# Tuning a minibinder against a HicB family antitoxin

The target is the type II toxin-antitoxin system HicB family antitoxin from Lentilactobacillus hilgardii.

Target sequence: MMTYLYYALLTFNPEGQVEVTFPDLGFAAATFGNDVPDALHMAHDALEGYLLTSEDYNDKLPDTSDPRTIEHGKDQFLVPIEVNTTIAREREDEEKERLHLAKAVYKSKSPILTNPKDIEKYLSEDDNKNHPQ

Starting binder: SPTIEFHLGPRQAPKADNIRMIATKLVEEKGLSDNVRVSVEKSPDGSTAILTFVIRIDSEDDRRKVHKILRFVMRILRR

Folding the sequences together gives this model.
């Protein structure tokens, strides 16, 4: 069971949206929301996705900075985001069954991939072995 | 080189410009500016959009980076 914590930096922009970055992760889990509650949901989901992918590739993850060292301005604040990747992975499996997703279309003779499972499969294997019909 | 198009309906089309901006920054941060191009084409009334990734994978390392970027995009779009 793996539990991670990183600090999300939420930034109010002039258009009323809330931008999300994770200072320790670069732009790897960056996202945004329409307001603070939405941005918090998006932040947790983005961090989950980053961590699940990092575990799949056995990537080394950066340490979490002491939040007192993270600089932020008047329109910014930090939120601790905790993710349990066992729980996140269980949710990921359930959500794949309910996905209402944008279609993926390959040009030329490549098959059209229309769901994220096919895109994931294509990207995680040898390039030409898993072209759909 | 595959081209991946996300065809966005009215719920997701408003997110297209923000997703393009973040994805472009990720591409630059990962050193993939020569390998990946990200663009958005919106319908005239803004109710739909196509978010396009034109991708060239030259190594296993490139493939892993592209995979991470696309998983990030797909997670934003499922919400």
């Amino acid at each position: 069971m793996m539990t991670y914590l990183y600090y999300a930096l939420l930034t109010f922009n002039p258009e009323g949206q809330v931008e999300v970055t994770f200072p320790d992760l670069g732009f790897a889990a960056a996202t945004f929301g329409n307001d603070v509650p939405d941005a918090l949901h998006m932040a947790h989901d983005a961090l989950e996705g980053y961590l699940l992918t990092s575990e799949d590739y056995n990537d080394k993850l950066p340490d979490t900075s002491d939040p007192r060292t993270i600089e932020h301005g008047k329109d910014q604040f930090l939120v601790p985001i905790e993710v349990n990747t066992t729980i996140a992975r269980e949710r990921e499996d359930e959500e794949k069954e309910r996905l209402h997703l944008a279609k993926a279309v390959y040009k030329s003779k490549s098959p059209i991939l229309t769901n994220p499972k096919d895109i994931e499969k294509y990207l995680s294997e040898d390039d030409n072995k898993n072209h759909p019909q | 080189s595959p081209t991946i198009e996300f065809h966005l309906g009215p719920r997701q089309a408003p997110k297209a410009d923000n997703i393009r901006m973040i994805a472009t920054k990720l591409v630059e941060e990962k050193g993939l500016s020569d390998n990946v191009r990200v663009s958005v084409e919106k319908s005239p009334d803004g109710s739909t959009a196509i978010l396009t990734f034109v991708i060239r994978i030259d190594s296993e390392d490139d493939r892993r980076k592209v995979h991470k970027i696309l998983r990030f995009v797909m997670r934003i779009l499922r919400r």

Every structure and every effect on binding described here comes from a computer prediction, not a measurement.

## Lysine 68 to alanine, methionine 74 to histidine, arginine 75 to lysine, isoleucine 76 to leucine

All four substitutions fall in the second helix of the starting binder, our first reference. Lys68 pairs with target Asp59, Met74 touches target Pro116 and Ile119, and Ile76 meets target Met42. Arg75 forms salt bridges with target Asp45, Glu48 and Glu92.

The variant ranks lower and is dropped. Its placement on the target is uncertain. Disturbed charge pairing may contribute, but no single substitution can be blamed.

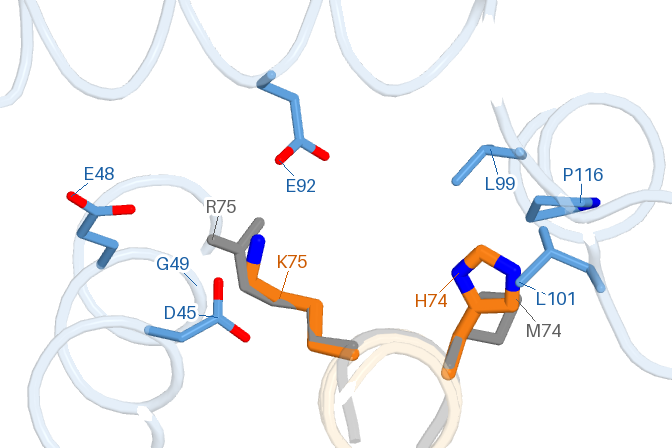
Arginine 75 to lysine and methionine 74 to histidine, overlaid on the reference pose, with old side chains gray, new ones orange and target residues, including Asp45, Glu48 and Glu92, blue. These views use one predicted model apiece and draw its polar contacts as dashes; a bond that most other predictions lack is treated as absent in the text.

## Arginine 71 to glutamate, methionine 74 to valine, arginine 75 to lysine, isoleucine 76 to methionine

Three of the same binder positions change, along with Arg71, which hydrogen bonds to target Thr53 and pairs with target Asp56 and Glu120.

Predicted affinity is lower, so the reference stays. No reliable binding arrangement emerges. Glutamate could be repelled by arginine's acidic partners, though its effect is not isolated.

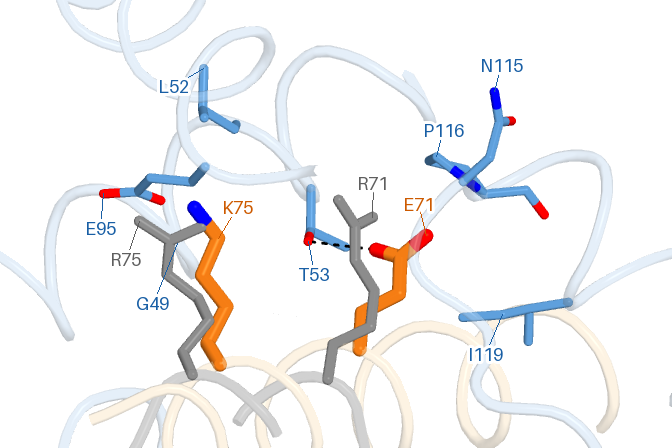
Arginine 71 to glutamate and arginine 75 to lysine, with target Gly49, Leu52 and Thr53.

## Lysine 25 to tryptophan, leucine 26 to asparagine, arginine 64 to tryptophan, arginine 71 to proline

In the binder's first helix, Lys25 and Leu26 lean on target Phe27. In the second, Arg64 rests against target Tyr57 and Arg71 against target Thr53.

This combination is predicted to diminish binding sharply and is set aside. It cannot be placed with confidence. Proline is a plausible culprit because it interrupts a helix's backbone hydrogen bonds, but the other substitutions may contribute.

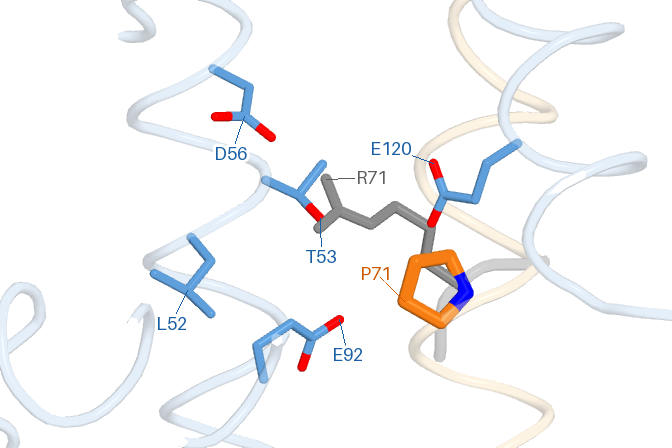
Arginine 71 to proline, overlaid on the reference pose, with target Thr53, Asp56 and Glu120.

## Lysine 15 to isoleucine

Lys15, in the binder's first helix, lies against target Phe32.

The isoleucine variant is inferior by the score and is not kept. Its contacts are uncertain, but a short, branched side chain may follow the aromatic ring less easily than flexible lysine.

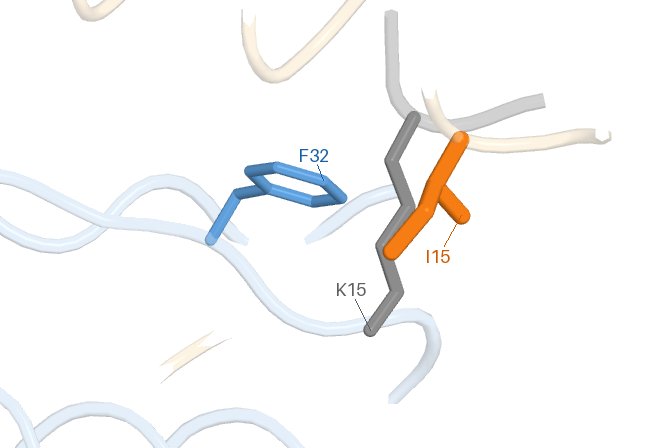
Lysine 15 to isoleucine, with target Phe32.

## Phenylalanine 72 to asparagine

On the binder's second helix, Phe72 sets its ring against Ala30 in a target loop.

Asparagine is predicted to boost binding greatly, and this variant becomes the reference. Asn72 touches target Ala29 and hydrogen bonds to the backbone of Ala30. Exposed loop backbone probably suits a small amide better than a bulky ring that offers no such bond. Elsewhere, binder Ser1 and Thr3 gain hydrogen bonds to target Ser110 and Pro111.

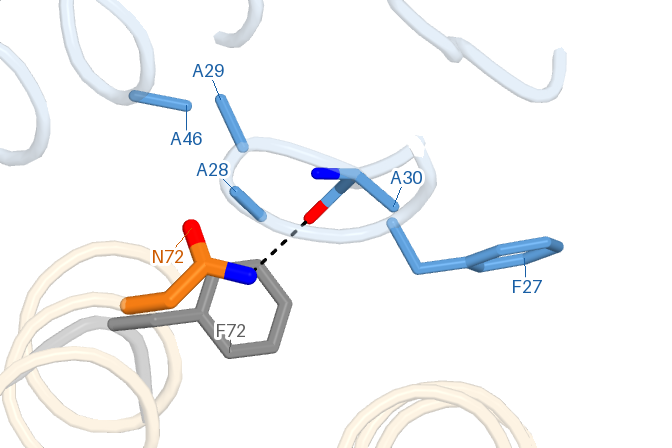
Phenylalanine 72 to asparagine, with target Ala28, Ala29 and Ala30.

## Isoleucine 4 to valine

Ile4, on the binder's first strand, nestles against target Leu113 and Ile119.

Predicted affinity is about the same, and isoleucine stays. Valine reaches both partners, suggesting that this hydrophobic contact can spare a carbon.

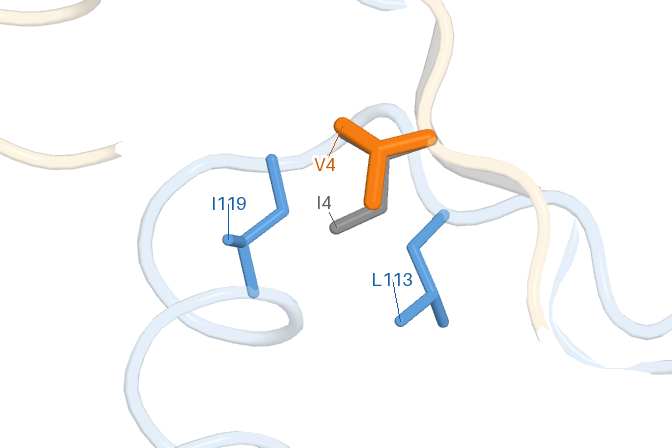
Isoleucine 4 to valine, with target Leu113 and Ile119.

## Glutamate 29 to threonine

From the binder's first helix, Glu29 touches target Gly26 and hydrogen bonds to the backbone of target Phe27.

The variant ranks level with the reference, which stands. Threonine only grazes Phe27, so that hydrogen bond appears dispensable.

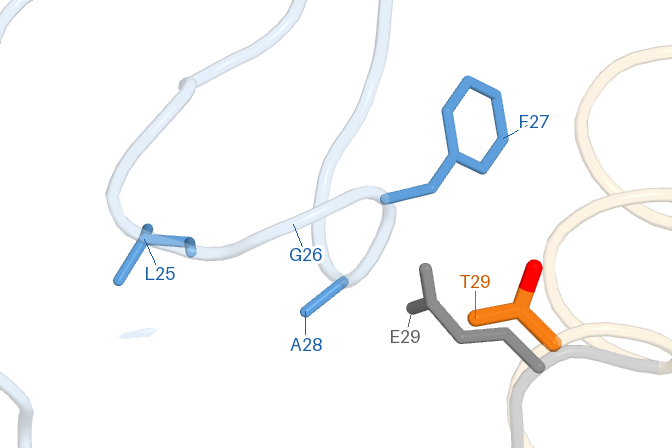
Glutamate 29 to threonine, with target Gly26 and Phe27.

## Glutamate 60 to isoleucine

Glu60 sits in the binder's second helix without a lasting target contact.

The ranking hardly moves, and the substitution is left behind. Isoleucine finds no steady partner either, which probably explains why trading charge for hydrophobicity matters so little.

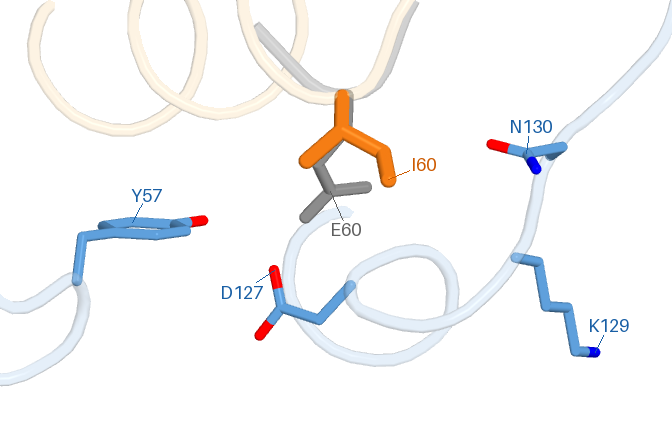
Glutamate 60 to isoleucine, with target Tyr57, Asp127 and Lys129.

## Arginine 64 to tryptophan, lysine 68 to leucine, arginine 71 to valine, arginine 78 to aspartate

Along the binder's second helix, Arg64 touches target Tyr57, Lys68 bonds with target Ser54 and Asp59, Arg71 with target Thr53, and Arg78 with target Asp45.

The variant is equivalent by the score and is not adopted. The binder shifts: Trp64 spreads over target Thr53, Ser54, Tyr57 and Asp59, Leu68 meets target Tyr50 and Thr53, and Val71 meets target Gly49. Asp78 has no steady partner. New packing may offset the lost polar bonds.

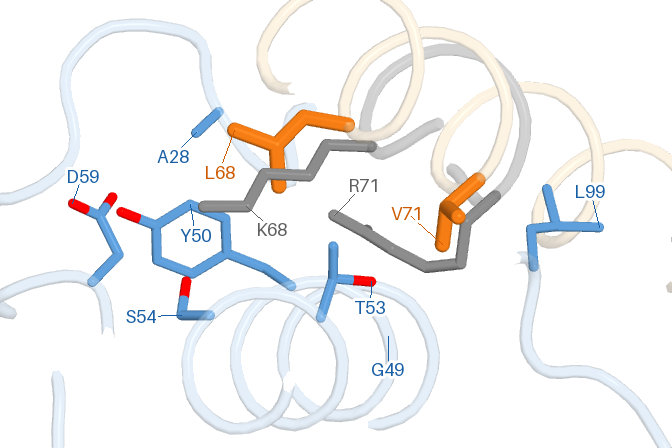
Arginine 71 to valine and lysine 68 to leucine, with target Gly49, Tyr50 and Thr53.

## Arginine 63 to leucine

Arg63, early in the binder's second helix, rests on target Leu123.

Predicted binding is essentially unchanged, so arginine remains. The binder repositions, with leucine against target Ile119 and Glu120, while contacts made by its first three residues fall away. These changes may cancel out.

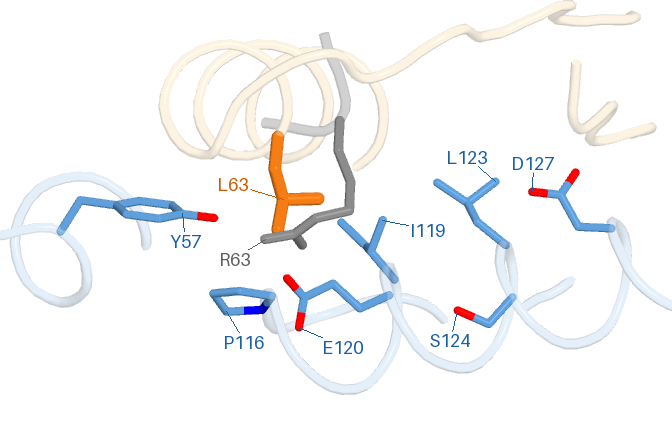
Arginine 63 to leucine, with target Ile119, Glu120 and Leu123.

## Glutamate 60 to glutamine

This substitution removes the charge of binder Glu60, which has no regular partner on the target, while keeping its shape.

The variant ties with the reference and is not retained. Glutamine merely brushes target Glu125, consistent with a peripheral position.

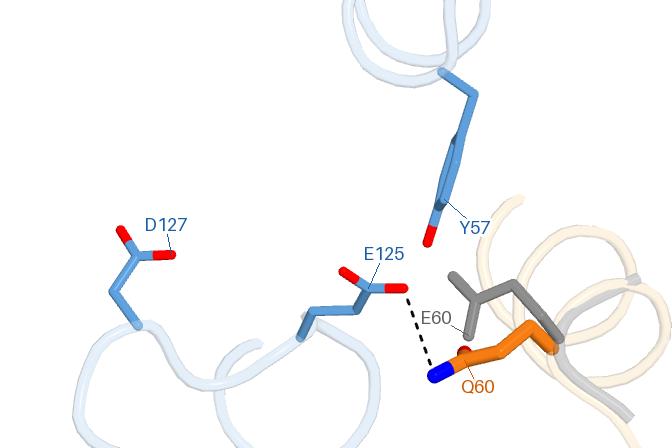
Glutamate 60 to glutamine, with target Tyr57, Glu125 and Asp127.

## Leucine 8 to phenylalanine

Leu8 belongs to the binder's first strand and makes no persistent contact with the target.

Predicted affinity is far lower, and leucine stays. Phenylalanine does not engage the target either, so its contacts offer no explanation. The hydrogen bonds from binder Ser1 and Thr3 disappear, and the larger ring may disturb the binder's own packing.

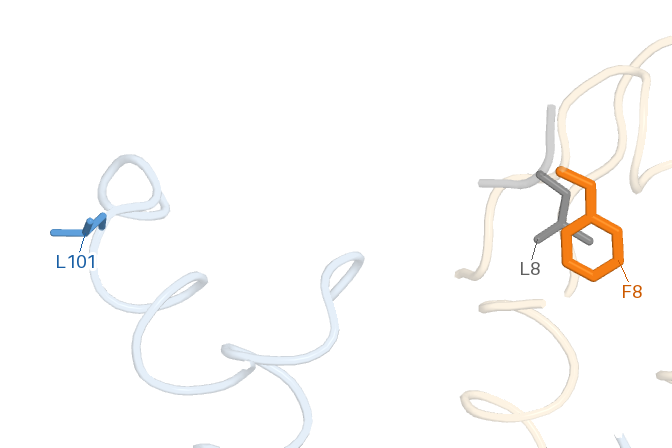
Leucine 8 to phenylalanine, with target Leu101.

## Lysine 68 to tyrosine

Binder Lys68 runs along Thr53 and Ser54 on a target helix, hydrogen bonding to Ser54 and forming a salt bridge with target Asp59.

Tyrosine ranks far higher and joins Asn72 in the new reference. It lies against target Tyr50 as well as Thr53 and Ser54, and hydrogen bonds to Asp59. A broad ring with a polar tip probably serves both parts of this site. Leucine, tried earlier in combination, reaches Tyr50 but cannot make that bond.

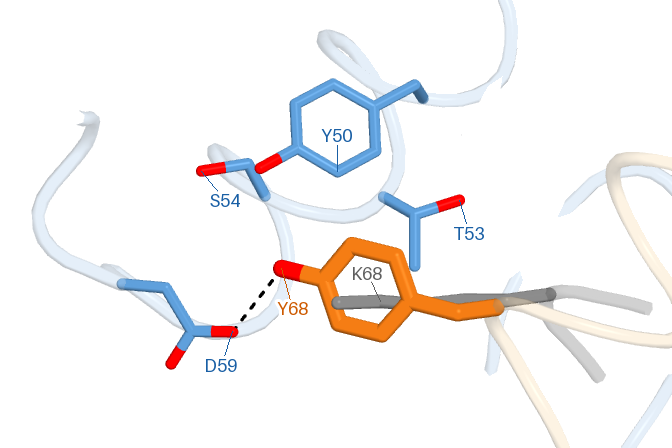
Lysine 68 to tyrosine, with target Tyr50, Thr53, Ser54 and Asp59.

## Arginine 79 to asparagine

The binder's terminal residue, Arg79, touches target Met42 and pairs with target Asp45.

Predicted affinity holds steady, as does the reference. Asparagine keeps the Met42 contact and hydrogen bonds to target His41 and Asp45, apparently a fair exchange for the salt bridge.

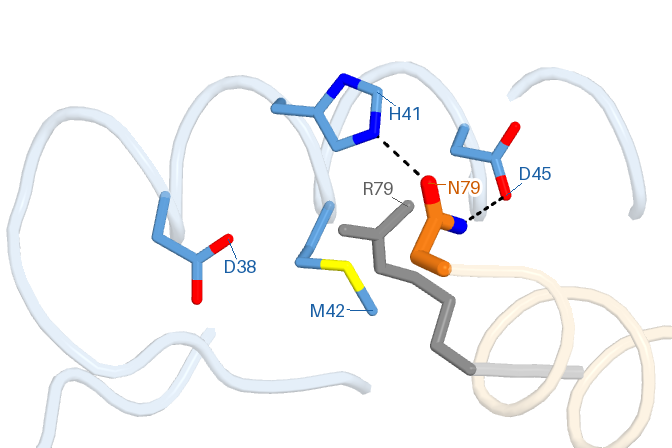
Arginine 79 to asparagine, with target His41, Met42 and Asp45.

## Lysine 30 to tyrosine

Lys30, in the binder's first helix, has no stable contact across the interface.

The variant ranks about the same and is passed over. Tyrosine touches target Ala28 and hydrogen bonds to its backbone, a reminder that added contacts need not raise predicted affinity.

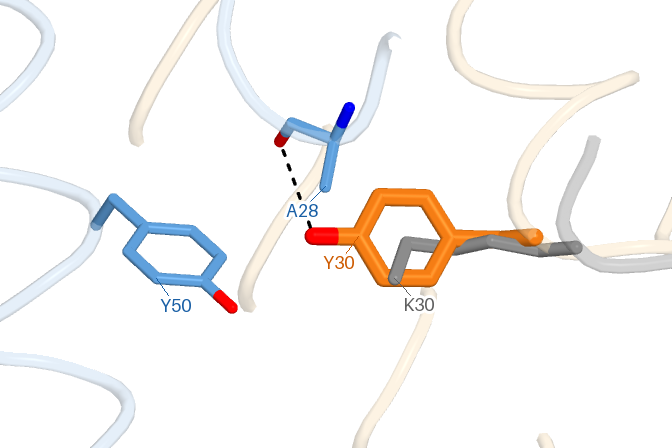
Lysine 30 to tyrosine, with target Ala28 and Tyr50.

## Proline 2 to threonine, leucine 26 to alanine, methionine 74 to glutamate, arginine 79 to asparagine

In the reference, binder Pro2 and Met74 only skim target Tyr122 and Ile119, respectively. Leu26 covers target Phe27 and Ala28, while Arg79 engages target Met42 and Asp45.

The variant is superior by the score, and all four substitutions enter the reference. Thr2 still skims Tyr122, Glu74 grazes target Leu99, Ala26 keeps Phe27, and Asn79 bonds to target His41 and Asp45. Binder Asn72 gains a hydrogen bond to the backbone of target Ala28, perhaps because the smaller Ala26 leaves room. Asn79 alone was neutral, and the gain cannot be assigned to any one substitution.

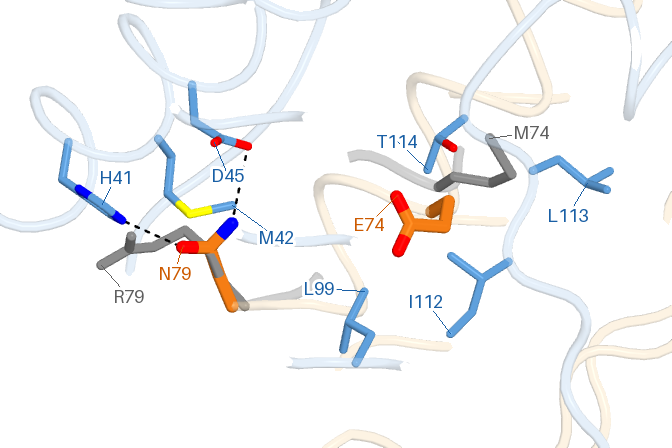
Arginine 79 to asparagine and methionine 74 to glutamate, with target His41, Met42, Asp45 and Leu99.

## Histidine 7 to asparagine, glutamate 29 to serine, histidine 67 to glutamine, arginine 78 to histidine

His7, on the binder's first strand, lacks a steady partner. On the helices, Glu29 bonds to the backbone of target Phe27, His67 to target Tyr57, and Arg78 pairs with target Glu92.

Predicted binding is comparable, and the reference is kept. Asn7 and Ser29 lightly touch target His131 and Phe27, respectively. Gln67 stays against Tyr57 without the hydrogen bond, and His78 meets target Leu99. The lost polar bonds seem replaceable, at least in this combination.

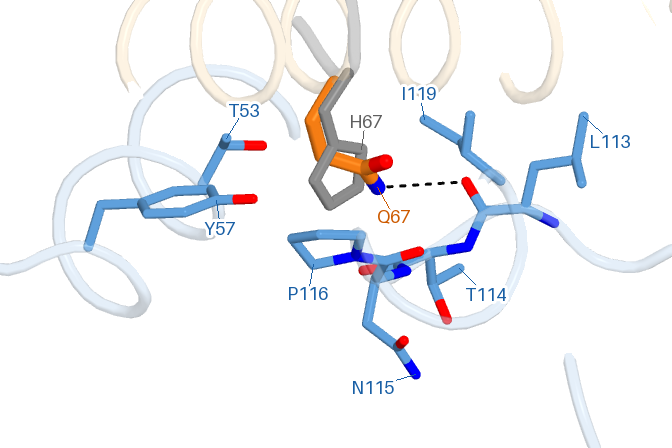
Histidine 67 to glutamine, with target Thr53 and Tyr57.

## The best design and what the target favors

The best design ranks far higher than the start and has a confidently predicted interface. It carries proline 2 to threonine, leucine 26 to alanine, lysine 68 to tyrosine, phenylalanine 72 to asparagine, methionine 74 to glutamate and arginine 79 to asparagine.

Final sequence: STTIEFHLGPRQAPKADNIRMIATKAVEEKGLSDNVRVSVEKSPDGSTAILTFVIRIDSEDDRRKVHYILRNVERILRN

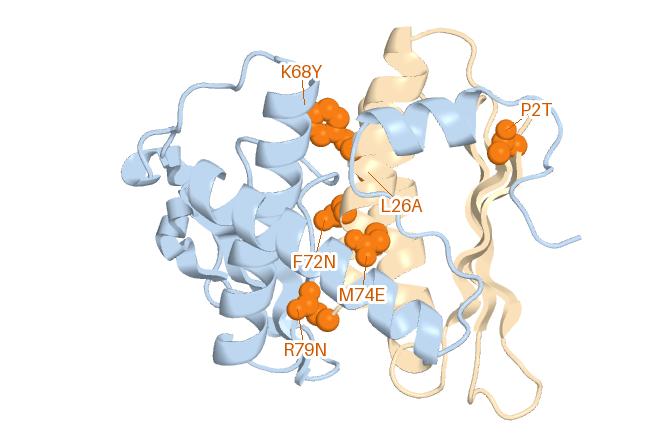
The whole final complex, with the target pale blue, the binder pale orange and side chains that differ from the start as orange spheres.

The predictions most clearly favor two features of the binder's second helix: a small amide at position 72 to bond with the target backbone at Ala28 and Ala30, and a polar-tipped aromatic at 68 to span target Tyr50, Thr53, Ser54 and Asp59. Nearby, arginines at 71 and 75 complement the target's acidic Asp45, Glu48, Asp56 and Glu92, although neither is tested alone and valine at 71 is tolerated in one combination.

Nonpolar packing completes the modelled interface. Binder Lys15, Ile19, Ile22 and Ile76 gather around target Phe32, while Lys25 and Ala26 meet target Phe27. Binder positions 4, 29, 30, 60, 63 and 79 accept the alternatives tried.

The predictions argue against isoleucine at 15, phenylalanine at 72 and, less certainly, proline or glutamate at 71. They also favor leucine over phenylalanine at 8, even though neither makes steady contact with the target.